# A Nanobody Facing Arg56 of a Ketosteroid Isomerase Homolog

Arg56 stands out on this face of the target: it is the only arginine at the site, and acidic residues, Asp44, Glu90, Asp94 and Asp96, are spread around it. Between them lie polar Asn40, Asn42, Thr88, Thr91 and Thr93, and greasy Leu39, Phe57, Phe95, Ile97 and Leu121. A binder here has to satisfy charge, polarity and hydrophobic surface within a small area.

The target is a ketosteroid isomerase homolog from Alphaproteobacteria, and the binder is a nanobody. All structures here are modelled, and whether a substitution strengthens, weakens or preserves binding is judged by computation, not by experiment. Residues are numbered sequentially along each chain, not by an antibody scheme.

Target sequence: MSDIAELEAAENARCNALMNNDVDGLAAMLADDLAHVHLNGNVDGKDAYLAGVRDRFRFLSVRRDNLQIRVIGDTAVMIGDLIQQTRTLETNTDFDIKAVTTQVWARQNGKWTLNTCHNALPA

Starting nanobody: QVQLVESGGGLVQAGGSLRLSCAASGFTFNPIELAWYRQAPGKEREWVAAILAFKDDAKYADSVKGRFTISRDNAKNTVYLQMNSLKPEDTAVYYCYVGSRGDYWGQGTQVTVSA

Computed backbone of the complex, before any changes:
Amino acid sequence: MSDIAELEAAENARCNALMNNDVDGLAAMLADDLAHVHLNGNVDGKDAYLAGVRDRFRFLSVRRDNLQIRVIGDTAVMIGDLIQQTRTLETNTDFDIKAVTTQVWARQNGKWTLNTCHNALPA
Amino acid sequence: QVQLVESGGGLVQAGGSLRLSCAASGFTFNPIELAWYRQAPGKEREWVAAILAFKDDAKYADSVKGRFTISRDNAKNTVYLQMNSLKPEDTAVYYCYVGSRGDYWGQGTQVTVSA
């Protein structure tokens, strides 16, 4: 399987883990030093991000469109559309979210893990 | 540290209007979601309306849809609830909610709608 195909499969697995609320599976895909930049500008490390997935949100649908992937040695940059429906658990309200999402993946010991995820509102 | 200060409640006749305000301060992380809840005497607190803090996407309880409008002014760190066509059934204490990394509640403001 090519690096591009592996990275596409990794991102698909990440989206499925979110949709299934598989927090342990998701944690295994994330670097210990993850930086996750949310649409509101907050930056979470791995533990804070996972706590949000566990306790504050449900991801009813998560899709990536128009992915462009550039592999530079053991690093990859992935950019494309994020389209998701997110439920906030406190208010039990569903919001449709669109973003342009940039991700940096790092390969260590033959495994791609997500190091950085940056979400921006589309123009 | 986090403070939510509600204002704009009061007594109004049925069919009238009120505008509630909630001024927020002391947050170290940006809000994700802003909302209004209400609690009538002897009843559980119920959700009224919610809006995303970073996008004009608002949701409403069926009982207020078409009559109430939630909005925000990020420059003033303030969330609003415009209440029109008020009914006696809208009588309640109204609470501001801010979701961030935690859940934060205001002290409440009384709205009384007389027949």

In the starting model, CDR1 lies along Asn40, CDR2 covers Leu39 and Phe95, and CDR3 reaches Arg56 and Asp44. Binder residue Glu33 hydrogen-bonds to the target's threonines, while the side chain of framework Tyr37 hydrogen-bonds to the backbone of Glu90.

## CDR1 beside Asn40

The first mutant pairs Asn30 to Tyr in CDR1 with Asp57 to Glu in CDR2. Asn30 hydrogen-bonds through its backbone to the target's Asn40 and Asn42, and through its side chain to the backbone of Asn40, which it also lies against. Asp57 rests on Phe95. The mutant is predicted to bind far more weakly, and the model finds no reliable placement for it. Tyrosine is much bulkier than asparagine, which may be too much beside Asn40, but the two substitutions cannot be separated.

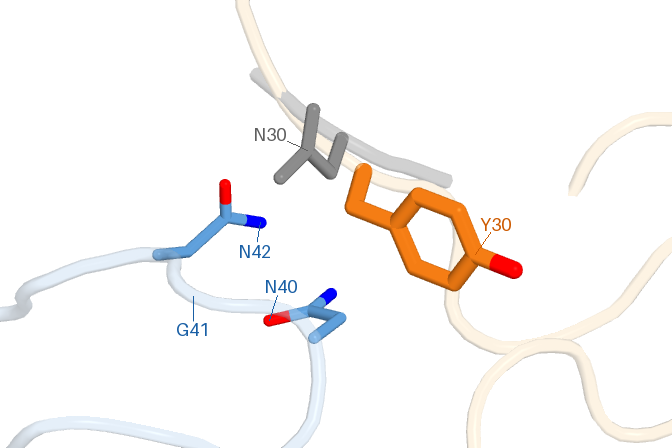
Binder Asn30 to Tyr, laid onto the earlier design's pose, with the old side chain in gray, the new one in orange and target residues Asn40, Gly41 and Asn42 in blue. Dashes in these pictures mark polar contacts in a single prediction; the text counts only contacts that most of the models share.

## CDR3 opposite Arg56 and Asp44

The next mutant combines Gly99 to Trp and Asp103 to Gly. Gly99 only grazes the target's Arg56, whereas Asp103 forms a salt bridge with it, despite sitting near the like charge of Glu90. This mutant ranks far worse than the best design so far, still the starting one, and again yields no trustworthy pose. Glycine has no charge to offer Arg56, so losing that salt bridge is one plausible cause; the added tryptophan is another suspect.

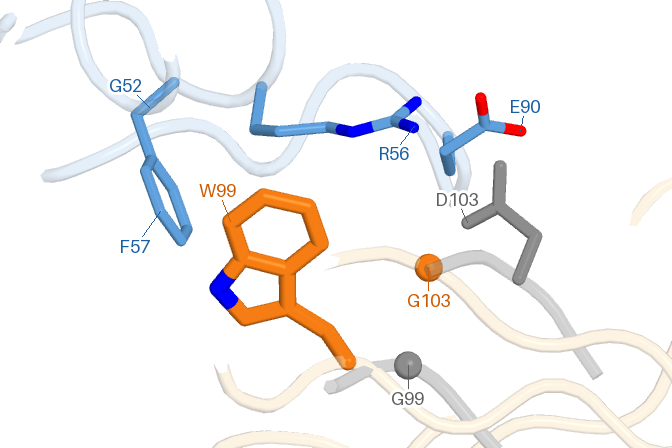
Binder Gly99 to Trp and Asp103 to Gly, near target residues Gly52, Arg56, Phe57 and Glu90.

Ser100 to Tyr and Arg101 to Phe come together next. Ser100 gives a backbone hydrogen bond to Arg56. Arg101 forms a salt bridge with the target's Asp44, and its side chain hydrogen-bonds to the backbone of Val43. Predicted binding is far weaker, with no dependable arrangement of the new side chains. Phenylalanine can neither pair with the charge of Asp44 nor hydrogen-bond through its side chain, which probably hurts, though tyrosine at position 100 may share the blame.

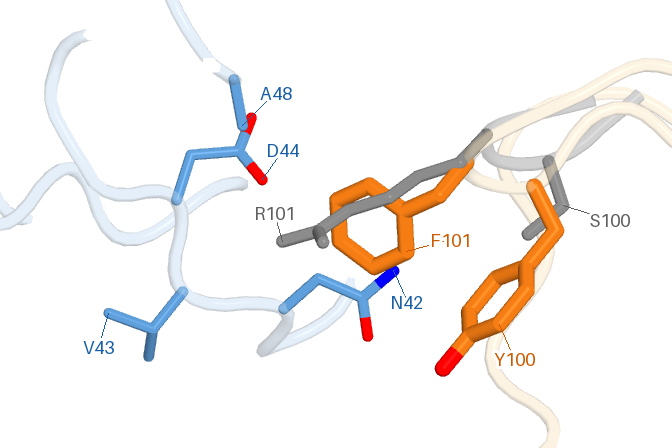
Binder Ser100 to Tyr and Arg101 to Phe, near target residues Asn42, Val43, Asp44 and Ala48.

## CDR2 over Leu39, with the ends of CDR3

Another mutant carries Phe54 to Met in CDR2 and Gly102 to Asp in CDR3. Phe54 lies over the target's Leu39 and Asn40, and Gly102 makes only slight contact with Arg56. The pair ranks far worse, and its pose is unresolved. Methionine lacks the flat aromatic ring of phenylalanine, which may matter here. An acid near Arg56 looks reasonable on charge alone, so its part in the result stays unclear.

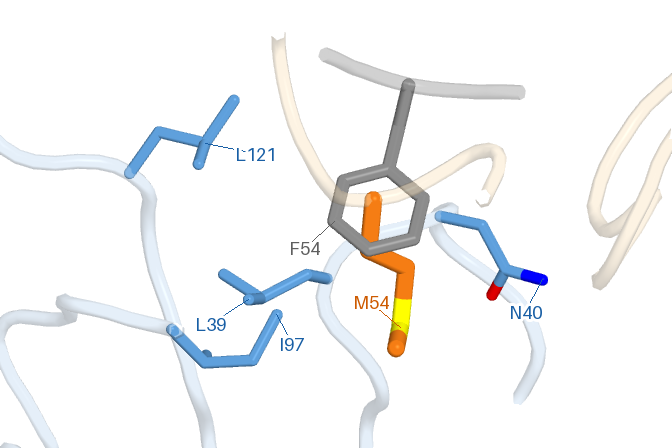
Binder Phe54 to Met, laid onto the earlier design's pose, near target residues Leu39, Asn40, Ile97 and Leu121.

Lys55 to Ile and Tyr97 to Asp follow. The side chain of Lys55 hydrogen-bonds to the backbone of the target's Asp96; Tyr97, in CDR3, lies against Glu90 and Thr91. The mutant is predicted to bind far more weakly, without a settled pose. Aspartate gives up the aromatic surface of Tyr97, a likely cost, but this pairing cannot say how isoleucine fares by itself.

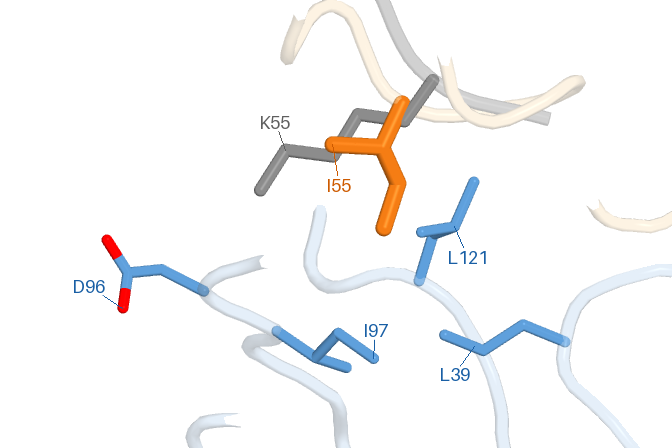
Binder Lys55 to Ile, near target residues Leu39, Asp96, Ile97 and Leu121.

## CDR1 between Asn40 and Phe57

Here Asn30 to Thr joins Ile32 to Leu. Asn30 holds Asn40 and Asn42 as before, and Ile32 sits against the target's Phe57. Predicted binding is far weaker. This time the pose is clear: Thr30 keeps the backbone hydrogen bonds and its contact with Asn40, and Leu32 still meets Phe57. What disappears is the side-chain hydrogen bond from position 30 to the backbone of Asn40. That loss may contribute, yet it seems small for so large a drop.

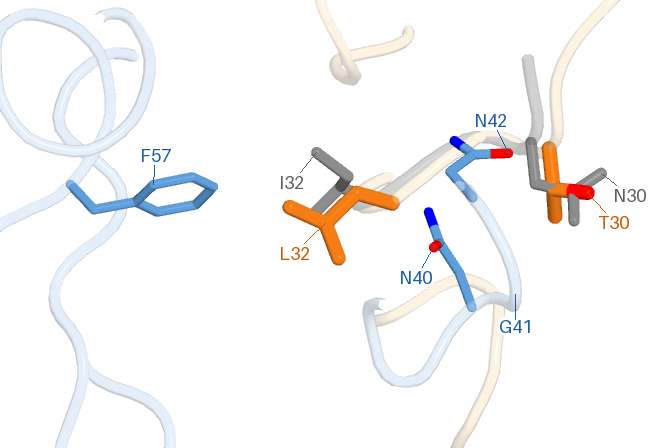
Binder Asn30 to Thr and Ile32 to Leu, near target residues Asn40, Gly41, Asn42 and Phe57.

Pro31 to Ile and Tyr97 to Gly form the next mutant. Pro31 makes a backbone hydrogen bond to Asn40, and Tyr97 covers Glu90 and Thr91. It ranks far worse, and no reliable pose emerges. Glycine has no side chain with which to cover those target residues, so an empty position 97 is a reasonable suspect, with Ile31 not excluded.

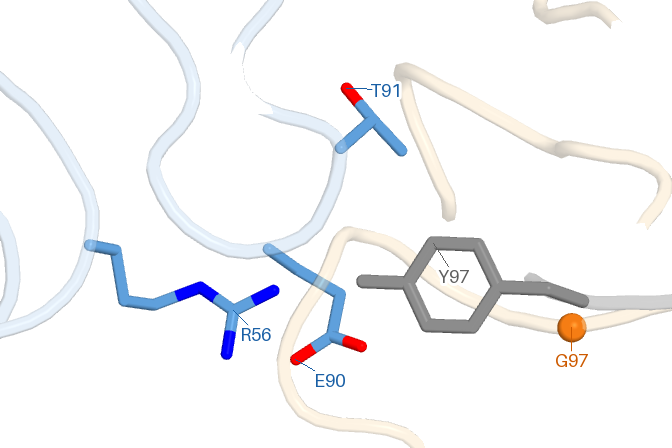
Binder Tyr97 to Gly, laid onto the earlier design's pose, near target residues Arg56, Glu90 and Thr91.

## Tyr97 and its acidic surroundings

Phe29 to Ile is now tested with Tyr97 to Lys. Phe29 merely brushes the target's Asn42, while Tyr97 has the contacts already described. Predicted binding is weaker, and the binder settles in a different pose. Ile29 now lightly touches Asp33, and Lys97 lies against Asp47 and forms a salt bridge with it. The attraction between lysine and that acid may help draw the binder away from its original position, but it does not make up for the change.

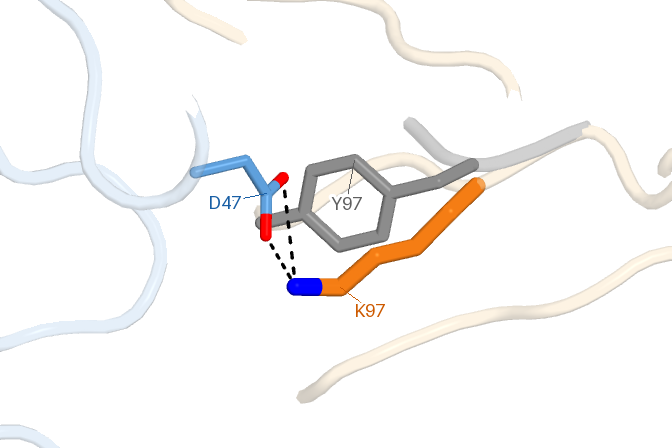
Binder Tyr97 to Lys, with the old binder laid onto the new pose, near target residue Asp47.

## CDR2 from Asn40 to Leu121

Phe54 to Met returns, now with Ser100 to Trp. Phe54 covers Leu39 and Asn40; Ser100 supplies its backbone hydrogen bond to Arg56. The mutant is predicted to bind far more weakly, and its pose is not resolved. Tryptophan is far larger than serine and may not fit, while methionine again removes a ring. Neither effect is isolated.

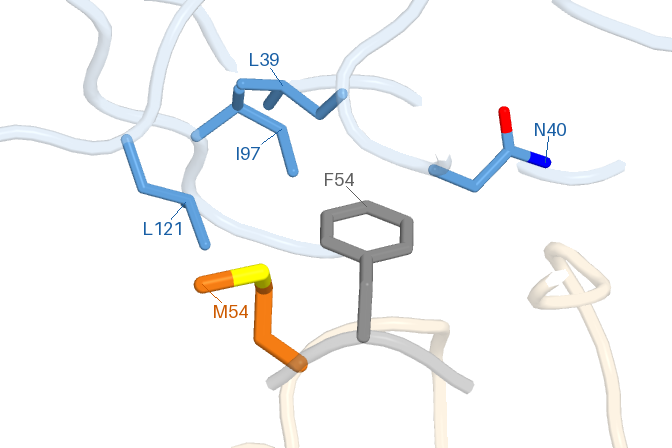
Binder Phe54 to Met, laid onto the earlier design's pose, near target residues Leu39, Asn40, Ile97 and Leu121.

Lys55 to Leu is made alone. The lysine's side chain hydrogen-bonds to the backbone of Asp96. This mutant is predicted to bind more tightly and becomes the best design so far. Leu55 lightly touches Asp96, Ile97 and Leu121. Elsewhere, Asn30 gains a hydrogen bond to Asn42 and shifts its packing there from Asn40, Ala50 meets Thr91, and Glu33 and Asp57 lose contact with Phe95. A nonpolar side chain probably suits Ile97 and Leu121 better than a charged one.

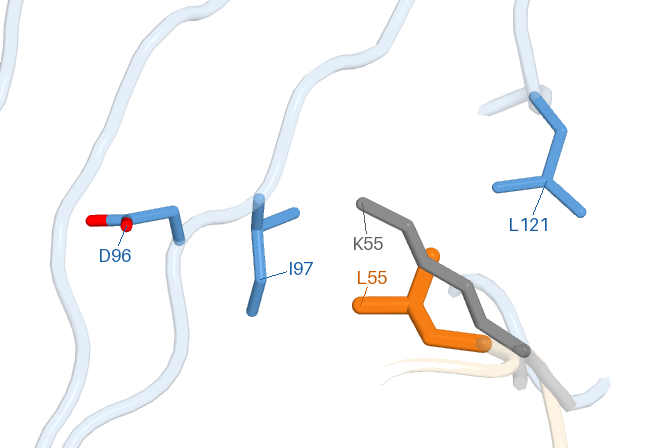
Binder Lys55 to Leu, near target residues Asp96, Ile97 and Leu121.

## CDR3 from Glu90 to Asp44

With Leu55 in place, Tyr97 to Arg and Arg101 to Tyr are tried together. Tyr97 now rests on Glu90, and Arg101 still bridges to Asp44 and hydrogen-bonds to the backbone of Val43. The mutant ranks far worse, with no dependable pose. Arginine's charge might be expected to suit Glu90, so losing the aromatic ring at position 97 may matter more. The effect of Tyr101 remains hidden.

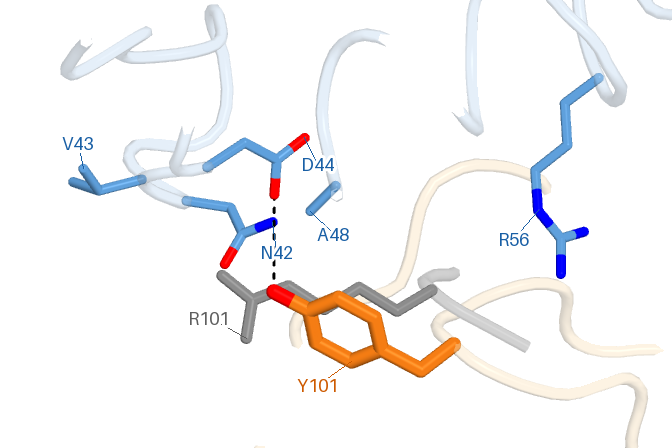
Binder Arg101 to Tyr, near target residues Asn42, Val43, Asp44, Ala48 and Arg56.

## The turn of CDR1 and the tip of CDR2

Pro31 to Ala and Phe54 to Leu come next. Pro31 has its backbone hydrogen bond to Asn40, and Phe54 its cover over Leu39 and Asn40. Predicted binding is far weaker. Ala31 only skims Asn40, without the hydrogen bond, and Leu54 keeps Asn40 but loses Leu39. Asn30 also leaves Asn42, although Tyr37 gains a hydrogen bond to Glu90 and Asp57 regains Phe95. Leucine's smaller, non-aromatic side chain may cover too little here, but alanine changes at the same time.

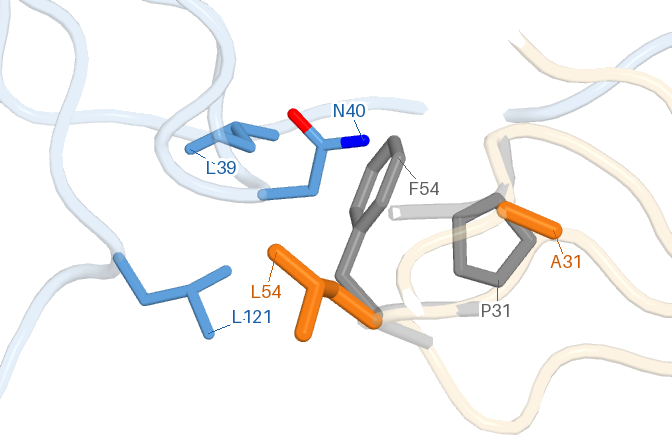
Binder Pro31 to Ala and Phe54 to Leu, near target residues Leu39, Asn40 and Leu121.

## Gly99, Phe57 and Arg56

Gly99 to Trp is now tested alone. The glycine makes just a passing contact with Arg56. The mutant is predicted to bind far more weakly, and no trustworthy pose appears. With no partner substitution to share the blame, the likely problem is the bulk of tryptophan.

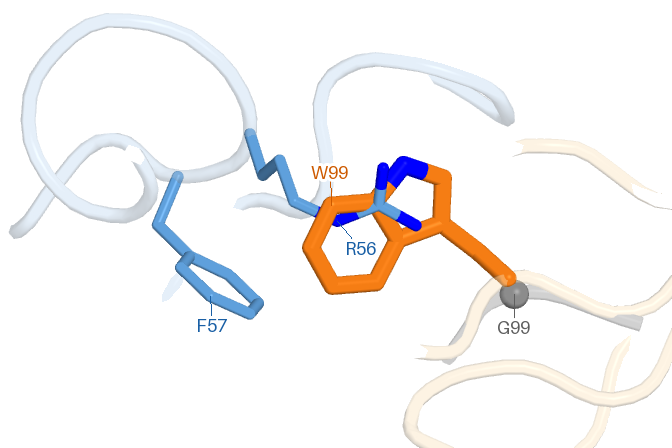
Binder Gly99 to Trp, laid onto the earlier design's pose, near target residues Arg56 and Phe57.

Ile32 to Phe is paired with Gly102 to Glu. Ile32 sits against Phe57, and Gly102 just reaches Arg56. The mutant ranks better and becomes the best design so far, carrying Phe32 and Glu102 alongside Leu55. Phe32 now meets both Asn40 and Phe57, while Glu102 touches Arg56 no more firmly than glycine did. The larger aromatic side chain is a plausible source of the gain, though glutamate's charge may help too.

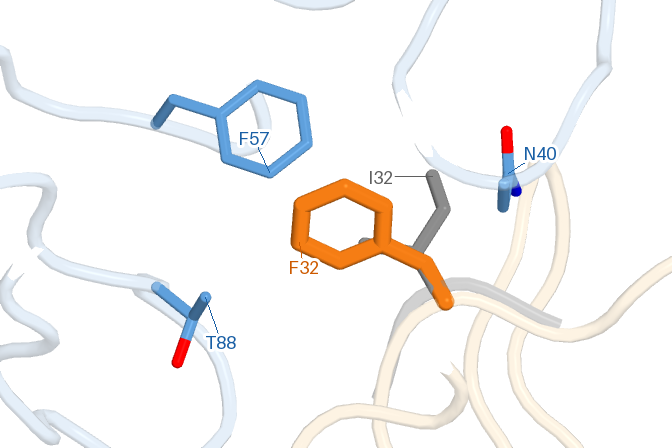
Binder Ile32 to Phe, near target residues Asn40, Phe57 and Thr88.

Gly99 to Trp is repeated in this new setting, where the glycine still only grazes Arg56. Predicted binding is again far weaker. The binder shifts to another pose, in which Trp99 lies against the target's Ile83 and Lys98. The bulky ring finds partners, but probably cannot be accommodated in the original arrangement.

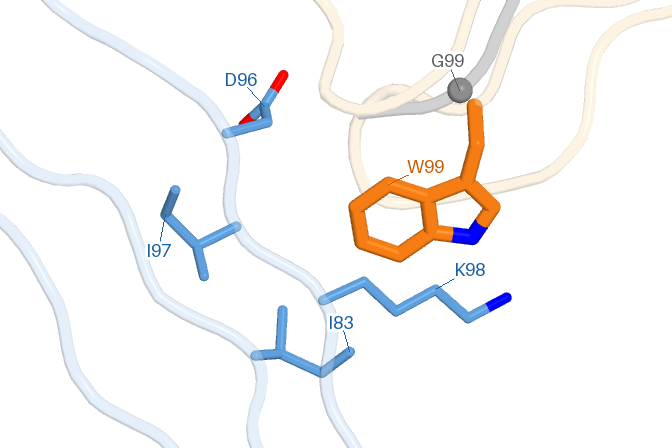
Binder Gly99 to Trp, with the old binder laid onto the new pose, near target residues Ile83, Asp96, Ile97 and Lys98.

## CDR1 and CDR3 around Asn42

Pro31 to Ser is a single substitution. In the best design so far, Pro31 touches Asn40 only lightly. The mutant ranks far worse, even though Ser31 gains a backbone hydrogen bond to Asn40 and Asp57 meets Phe95. Phe54 loses contact with Leu121, but the contacts as a whole do not explain so large a drop.

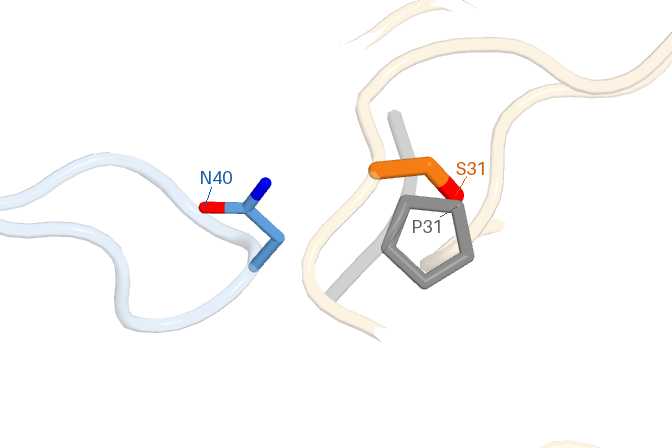
Binder Pro31 to Ser, near target residue Asn40.

Phe29 to Asn is combined with Arg101 to Tyr. Phe29 has no steady contact with the target, and Arg101 holds Asp44 and the backbone of Val43. The mutant is predicted to bind more tightly and becomes the best design so far. Asn29 brushes Asn42, while Tyr101 hydrogen-bonds to and lies against both Asn42 and Asp44; Phe54 loses Leu121. Tyrosine can offer polarity and aromatic surface together, which may suit this pair, but Asn29 could also contribute.

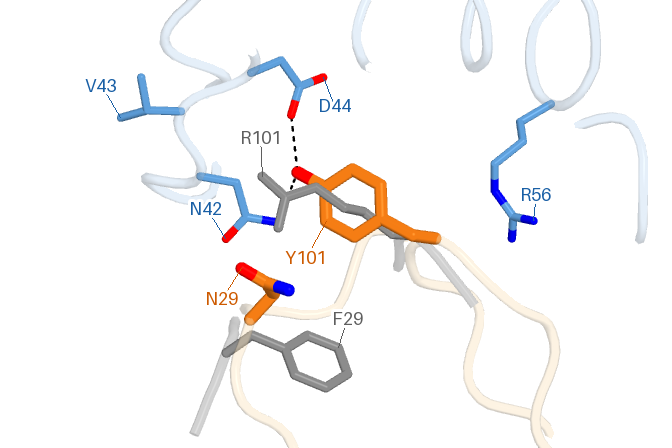
Binder Phe29 to Asn and Arg101 to Tyr, near target residues Asn42, Val43, Asp44 and Arg56.

## The assembled interface

The overall best design carries Asn29, Phe32, Leu55, Tyr101 and Glu102, and is predicted to bind far more tightly than the starting nanobody.

Final nanobody: QVQLVESGGGLVQAGGSLRLSCAASGFTNNPFELAWYRQAPGKEREWVAAILAFLDDAKYADSVKGRFTISRDNAKNTVYLQMNSLKPEDTAVYYCYVGSYEDYWGQGTQVTVSA

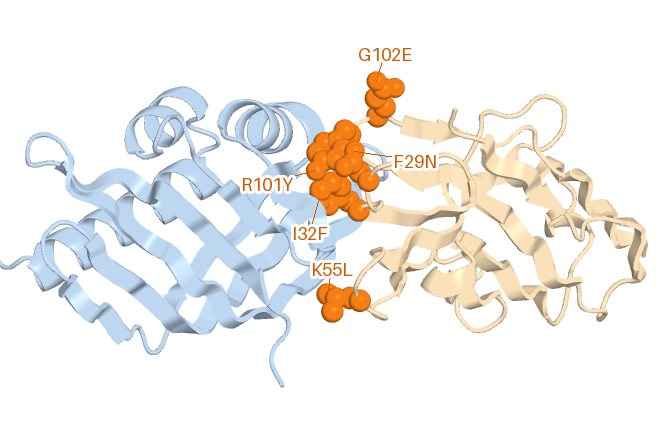
The whole final complex, with the target in pale blue, the binder in pale orange and the side chains that differ from the start as orange spheres.

## What this target wants from a binder

The predictions favor a nonpolar side chain at position 55, near Ile97 and Leu121; leucine is the only substitution there tested alone. At position 32 they favor a large aromatic against Phe57 and Asn40, and at 101 a tyrosine facing Asn42 and Asp44. Both of those gains arrived with a partner, and Tyr101 also appears in a losing pair, so its value may depend on its surroundings.

Gly99 is best left small: tryptophan fails there twice by itself. Pro31 also looks worth keeping, since serine alone is costly and the pairs with isoleucine or alanine do no better, though the reason is unclear. Asn30, Phe54 and Tyr97 lose in every combination tried, which favors a small polar side chain near Asn40 and aromatic rings over Leu39 and Glu90, without proving any of them individually. Asp103 offers Arg56 an opposite charge and is prudent to retain, although its only replacement came with the troublesome Trp99. Glu33 and Tyr37 hold Thr88, Thr91 and Glu90 throughout the final model, but were never varied.